The target is a polymerase nucleotidyl transferase domain-containing protein.

Target sequence: MKLIKPEEHLAIAEFKQKIIDKFGRAEVTIFGSKARGNENVYSDIDLLVLLEGEVNNSIEEEIFDLGFEVELKYDVILGIVIYSKKFWNSSGKLLPLYNNISREGIIVQ

Starting nanobody (VHH), numbered sequentially along the chain: QLQLVESGGGLVQAGGSMRLSCAASRNVGDYLNGWHRQAPGKQRELVAKIWGSRTNYADSVKGRFTISRDNTKNTVYLQMNSLKVEDTAVYYCAAWDSWDGERYWGQGTQVTVSS

Structure prediction before any mutation:
């Protein structure tokens, strides 16, 4: 079963590369319905972005802008969640999302 | 659970204007909000997004459409000017909660642009 189409893989790879080019090392993980194989009419590609540095509102806005460029290019919908790696591996463990992604997330190479 | 209800759609002549509203059941100020549309026989496409102080638009609507948000009314708007027949679609509002990773959709409102 192919949960993620070839063109969707290209979109995700380009998104990750745009983040790395701008912010340096980053981890991108697919979660949600695409990771579970449970799609609906409004199929989203849900992505967790973990940055090495701290995350502020300006950085989040830049990442959403990069995501928007990819959404337009590939005609996809991205759901983007952004945390620092430090927060994710500490206080982030209290988030309900942390358990979901730890269980079902698919790391992008 | 967040609920979103679109309103303001209907029939309008080409060149006309229309404002869509998306009423939320609770505060959406910390959400990424957006509008999408689906024309008959086509895939759903992104129209506009708003996050913080930033707005982004699809090329096909840039300069004609404006997304805005009134947090005191828990409402997201789409002002559509210089409407074209190709803008005919069902318009959906969306909210993305980056805290829990959940996306919420409205049921949609029909916009029909006649020549």
């Amino acid at each position: 079963m192919k949960l993620i189409k070839p063109e969707e893989h290209l979109a995700i790879a380009e998104f990750k590369q745009k983040i790395i080019d701008k912010f340096g090392r980053a981890e991108v993980t697919i979660f949600g319905s695409k990771a579970r194989g449970n799609e609906n009419v409004y199929s989203d590609i849900d992505l967790l972005v973990l940055l090495e540095g701290e995350v502020n509102n300006s950085i989040e806005e830049e990442i959403f802008d990069l995501g928007f460029e990819v959404e337009l290019k590939y005609d996809v919908i991205l759901g983007i969640v952004i945390y620092s790696k430090k927060f994710w591996n500490s206080s982030g463990k209290l988030l309900p999302l942390y358990n979901n992604i730890s269980r079902e997330g698919i790391i992008v190479q | 659970q967040l609920q979103l209800v679109e309103s303001g759609g209907g029939l309008v002549q080409a060149g006309g204007s229309m404002r869509l509203s998306c009423a939320a059941s609770r505060n959406v100020g910390d959400y990424l909000n957006g509008w999408h549309r689906q024309a008959p026989g086509k895939q759903r496409e992104l129209v506009a997004k708003i996050w913080g102080s930033r707005t982004n638009y699809a090329d096909s609507v840039k300069g004609r459409f404006t997304i805005s948000r009134d947090n005191t009314k828990n409402t997201v708007y789409l002002q559509m000017n210089s409407l074209k027949v190709e803008d005919t679609a069902v318009y959906y509002c969306a909210a993305w909660d980056s805290w829990d990773g959940e996306r919420y959709w409205g049921q949609g409102t029909q916009v029909t642009v006649s020549s």

All structures and effects of substitutions described here come from computational prediction, and none was measured.

The first mutant combined R54I in CDR2 with R103H in CDR3, and it was predicted to perform worse against the target than the starting design. R54 had formed salt bridges with the target's E61 and D65, whereas isoleucine only rested against E61. R103 had paired with target D44 and hydrogen-bonded to the backbone of target L78. Histidine still lay against D44 and hydrogen-bonded to it, but made neither the salt bridge nor the backbone bond. Losing charge pairs on an acidic surface probably hurt, though the cost could not be divided between the two sites. The starting design remained the template, meaning the best design so far, on which the next mutant was built.

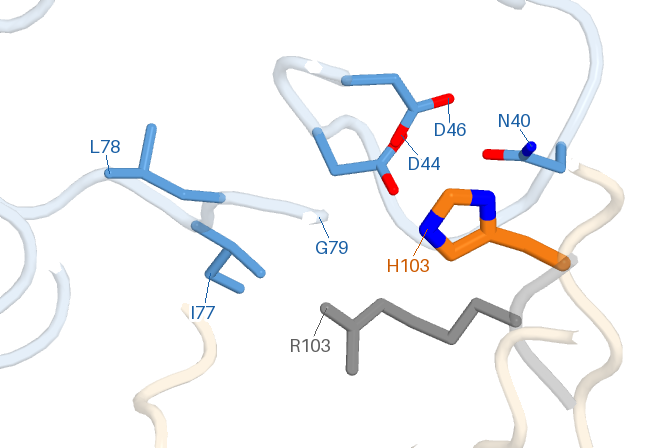
R103H among target residues D44, D46, I77 and L78, with the old side chain in gray, the new one in orange and the target's residues in blue. Each close-up shows one of several predicted models, with close polar atoms joined by dashes; the text goes by what most predictions agree on, which may be fewer bonds.

Following K49I in CDR2, the complex was predicted to be far less stable. The lysine had done two jobs, lying against the target's F68 and forming a salt bridge with its E71. Isoleucine is hydrophobic enough for an aromatic neighbor, but it is shorter and has nothing to offer a carboxylate. The mutant could not be placed reliably on the target, so the missing salt bridge is an explanation inferred from the template alone.

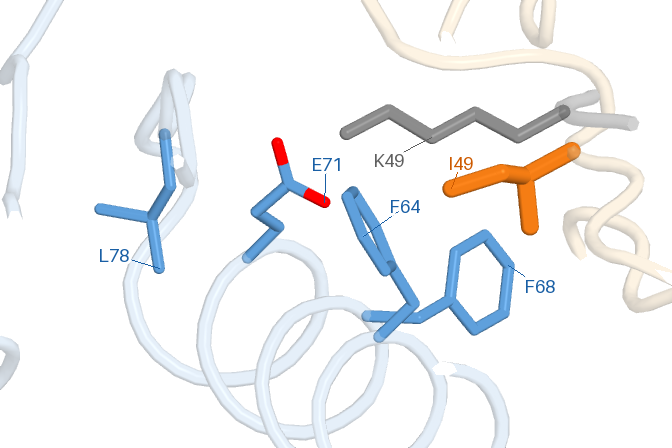
K49I with target residues F64, F68, E71 and L78.

Engineered into the template, W51R in CDR2 loosened predicted binding. The tryptophan had covered E60, E61 and F64 on a target helix. Arginine still reached E60 and F64, and even added a salt bridge to E60, but it no longer packed against E61. A broad aromatic face seems to have been worth more at this position than an extra charge pair.

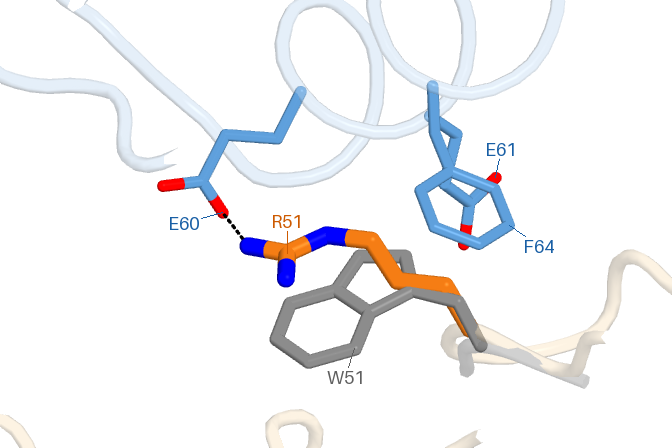
W51R beside the target's E60, E61 and F64.

Predicted affinity after the CDR2 pair S53Y and N56V stood below that of the template. S53 had made a backbone hydrogen bond to target E61, a residue that the tyrosine only grazed. Valine at 56 kept the asparagine's contact with target F68 but could not replace its hydrogen bond to target D65. The binder's K49 also slipped off F68. Either substitution, or both, could have been responsible.

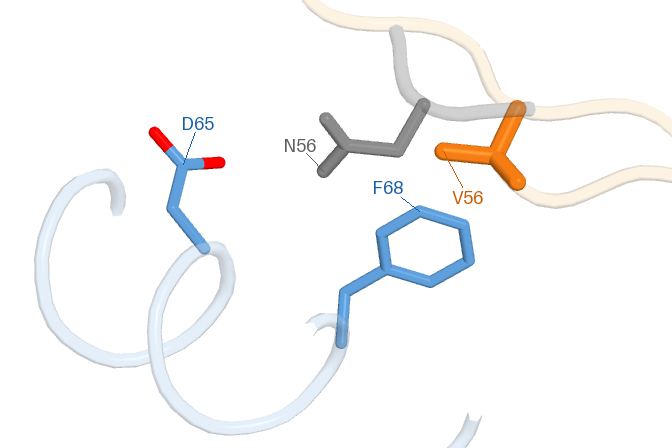
N56V next to target residues D65 and F68.

For G52D in CDR2, modelled binding deteriorated sharply relative to the template. The glycine had only brushed the target's E61, and the mutant gave no trustworthy binding geometry to inspect. The likeliest reading is that a new carboxylate was repelled by this acidic stretch of the target. A position with almost no contacts can still be sensitive to what is put there.

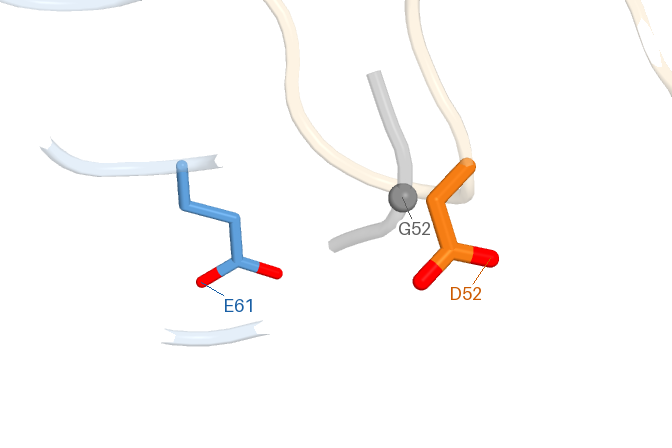
G52D and the target's E61.

Against the target, the CDR1 mutant L32N was predicted to perform far worse than the template. L32 had sat against the ring of target F64, and with asparagine there the nanobody's placement became uncertain. The two side chains are similar in size, which suggests that the trouble lay in putting a polar amide where a hydrophobic contact had been.

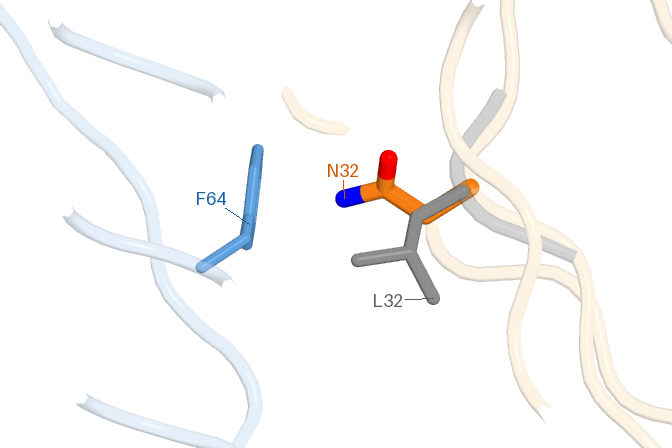
L32N near target F64, with the mutant superimposed on the template's pose.

Following L32D together with R103L, the modelled complex was much less stable. Aspartate put a charge where leucine had met target F64, and leucine at 103 removed the group that had bonded to the target's D44 and L78 backbone. No dependable structure emerged to show new contacts. The result fitted a need for a nonpolar residue at 32, although this mutant did not separate the two effects.

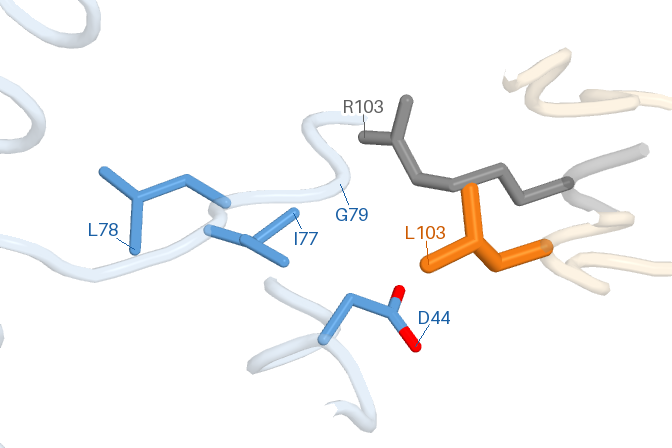
R103L with target residues D44, I77, L78 and G79.

Introduced into the template, which was still the starting design, W51Y tightened predicted binding. Tyrosine gave up the tryptophan's contact with target E60 but stayed against E61 and F64. It also reached target D65, hydrogen-bonding to both its side chain and its backbone. Keeping an aromatic ring while adding these bonds apparently outweighed the loss of the backbone hydrogen bond between binder S53 and target E61. W51Y was carried forward.

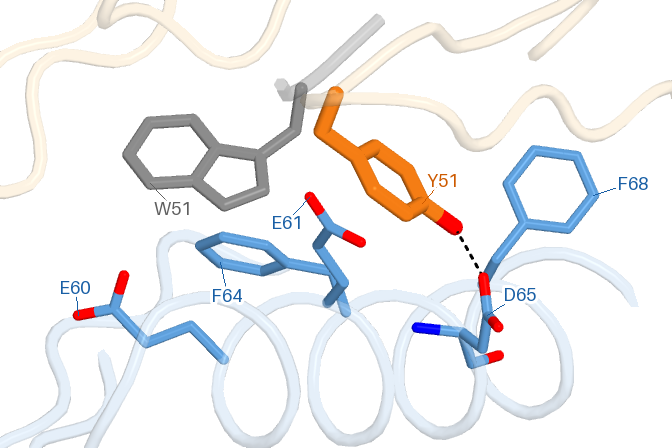
W51Y among the target's E60, E61, F64, D65 and F68.

Computed affinity after R103L alone stood below that of the new template. Leucine still touched target D44, but the salt bridge and the hydrogen bond to the target's L78 backbone were gone. The binder's W96 also lost its bond to the backbone of target I80. Elsewhere, binder Y31 gained contact with target F64 and binder S53 gained hydrogen bonds to target E61, without making up the difference. This pointed to the arginine's charged, hydrogen-bonding tip as the useful part.

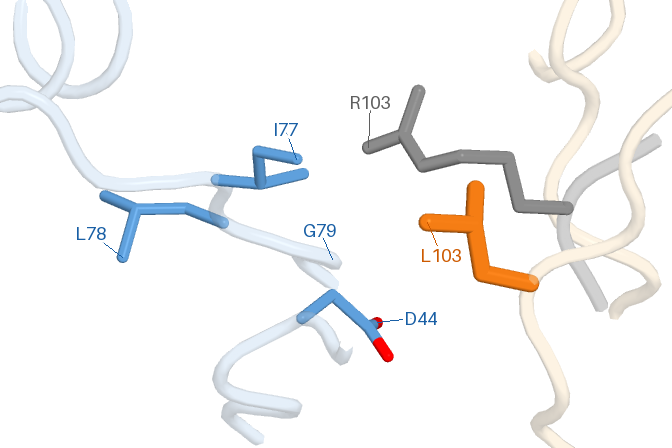
R103L beside D44, I77, L78 and G79 of the target.

With N56L, predicted binding deteriorated greatly. Like valine before it, leucine kept the contact with target F68 and lost the hydrogen bond to target D65. The disturbance also spread: binder Y51 lost its bond to the D65 backbone and picked up target E60, while binder L32 and L46 came away from target F64 and E71, respectively. The small amide at 56 may therefore have helped hold the surrounding interface in register.

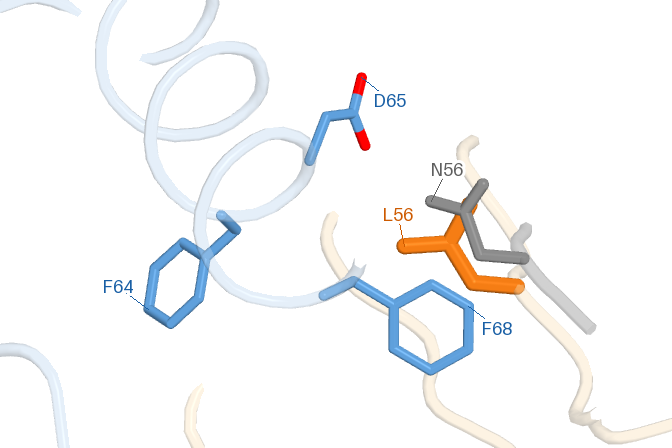
N56L with target residues F64, D65 and F68.

The mutant carrying A58H in CDR2 and D100L in CDR3 was predicted to perform better than the template. A58 had only skimmed the target's F68 and L72, whereas histidine packed against L72. D100 had hardly reached target L97, whereas leucine settled against target P96. Both substitutions turned marginal contacts into fuller ones with nonpolar residues, so neither could be credited from this mutant alone. Both joined W51Y in the template.

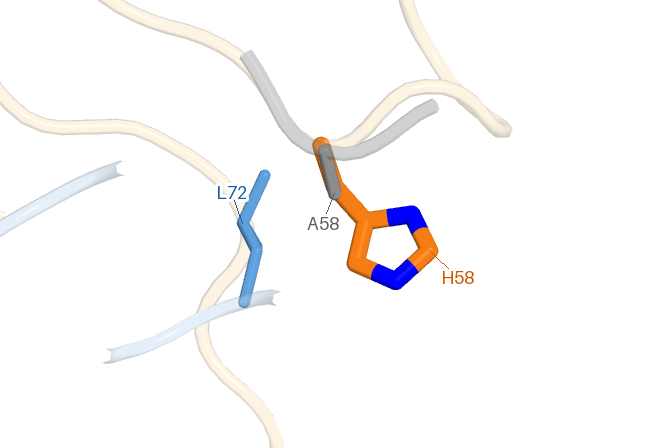
A58H next to the target's L72.

Following the reversions Y51W and H58A, the complex was predicted to be about equally stable. Tryptophan touched only target F64, without the tyrosine's contacts to E61 and D65. Alanine largely let go of target L72, and binder L32 lost its contact with F64. The contacts did not explain why these losses cost so little. However, this mutant was simply the starting design plus D100L, so its matching a twice-improved template suggested that D100L was useful by itself. The template kept Y51, H58 and L100.

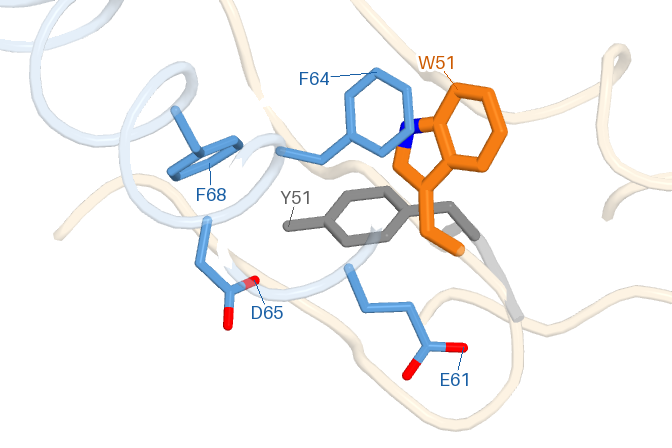
Y51W among target residues E61, F64, D65 and F68.

Engineered into the template together, Y51F, G52R and H58A tightened predicted binding. Phenylalanine lacked the tyrosine's hydrogen bonds to target D65 but lay across the target's E60, E61 and F64. Where glycine had offered almost nothing, R52 formed salt bridges with both E60 and E61 and hydrogen-bonded to the side chain and backbone of target N57. Alanine at 58 again gave up most of the contact with target L72, and binder S53 lost a backbone bond to E61 that the template had regained.

The arginine's network is an attractive explanation, particularly as aspartate had fared so poorly at the same position, but its effect was not isolated from the accompanying substitutions. This mutant became the template, with F51, R52 and L100, and with alanine restored at 58.

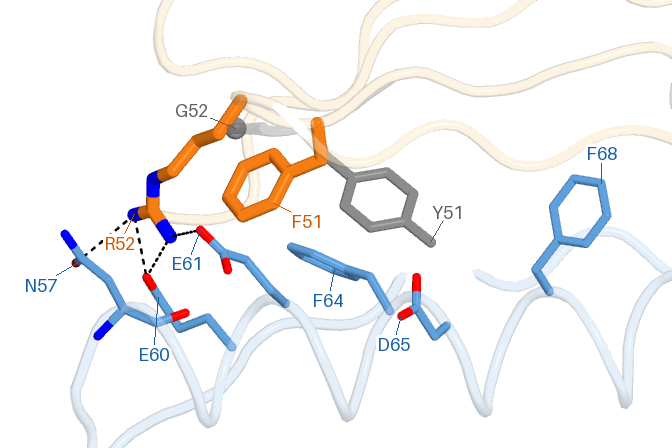
Y51F and G52R with the target's N57, E60, E61, F64 and D65.

Expected affinity after W96M in CDR3 stood below that of the template. The tryptophan had lain on G79 and I80 of a target strand and hydrogen-bonded to the I80 backbone. Methionine touched target D46, G79 and V81, but its side chain has no hydrogen-bond donor. New hydrogen bonds appeared from binder K49, S98 and W105 to target L78, Y83 and D44, respectively, while binder R52 lost its salt bridge to target E61. A flexible chain was probably a poor replacement for a flat ring that could both cover the strand and bond to it.

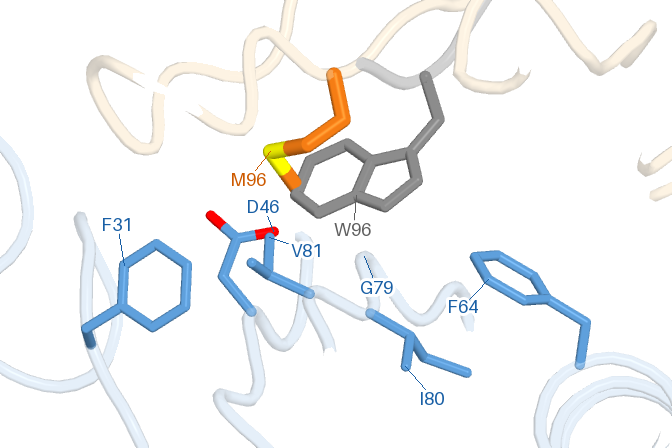
W96M among target residues F31, D46, G79, I80 and V81.

For the combination of F51R, R52D and N56H, computed binding deteriorated severely. Arginine at 51 retained only the contact with target F64. Aspartate at 52 lost the whole network with the target's N57, E60 and E61 and left a negative charge close to E61. Histidine at 56 touched target F68 without bonding to D65. Binder L32 also left F64, although framework Q38 gained a hydrogen bond to target Y42. Each substitution echoed an earlier unfavorable one, so all three may have contributed.

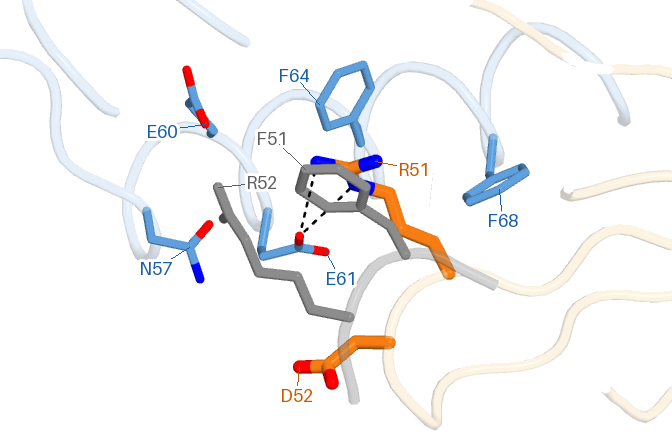
R52D and F51R beside the target's N57, E60, E61 and F64.

Against the target, the mutant with F51Y, R52Y and N56I was predicted to perform worse than the template. Y51 lay on target E61 and F64 and hydrogen-bonded to D65. Y52 stayed against target N57 and E61 and hydrogen-bonded to E60, but could not form the arginine's salt bridges. Isoleucine at 56 kept target F68 and lost the bond to D65. Elsewhere, binder W96 gained contact with target V81 and binder L46 lost target E71. Since tyrosine at 51 had served well earlier, the substitutions at 52 and 56 were the likelier causes.

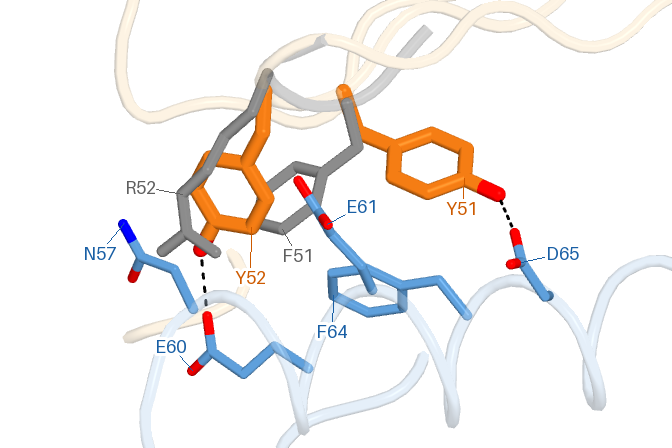
R52Y and F51Y with target residues N57, E60, E61, F64 and D65.

The best design overall was the one produced by Y51F, G52R and H58A. It differed from the start by W51F, G52R and D100L, and it was predicted to bind far better, with a confidently modelled interface.

Final sequence: QLQLVESGGGLVQAGGSMRLSCAASRNVGDYLNGWHRQAPGKQRELVAKIFRSRTNYADSVKGRFTISRDNTKNTVYLQMNSLKVEDTAVYYCAAWDSWLGERYWGQGTQVTVSS

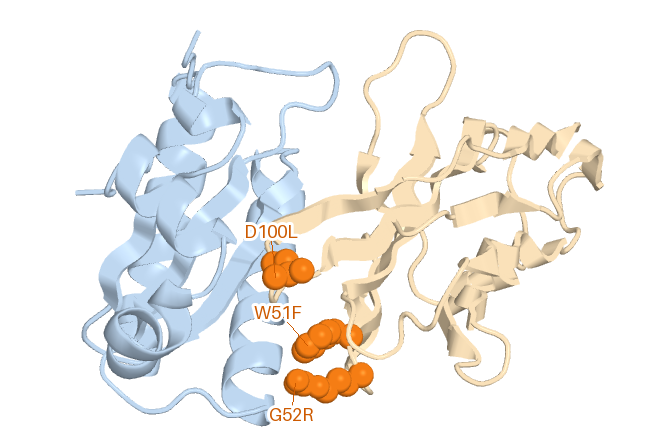
The whole final complex, with the target in pale blue, the binder in pale orange and the side chains that differ from the start as orange spheres.

Taken together, the predictions favor a binder that meets both the acidic and the aromatic residues of the target's helical face. On the binder, that means positive side chains at K49, R52 and R54, facing the target's E71, E60, E61 and D65. Between them, the predictions favor an aromatic ring at 51 and leucine at 32 against target F64, along with asparagine at 56 to bond to target D65 while touching F68.

In CDR3, they favor tryptophan at 96 and arginine at 103, which bond to the target's strand backbone at I80 and L78, with R103 also pairing with target D44. Leucine appears preferable to aspartate at 100, although it was not among the final design's main contacts. Binder S98 and W99 and framework residues H36, R44, L46 and W105 complete the modelled interface, but were never varied.

The predictions argue against an acidic residue at binder position 52, a polar or charged one at 32, and arginine in place of the ring at 51. They also disfavor aliphatic replacements at 49, 56, 96 or 103, which may still touch the target but give up a salt bridge or hydrogen bond.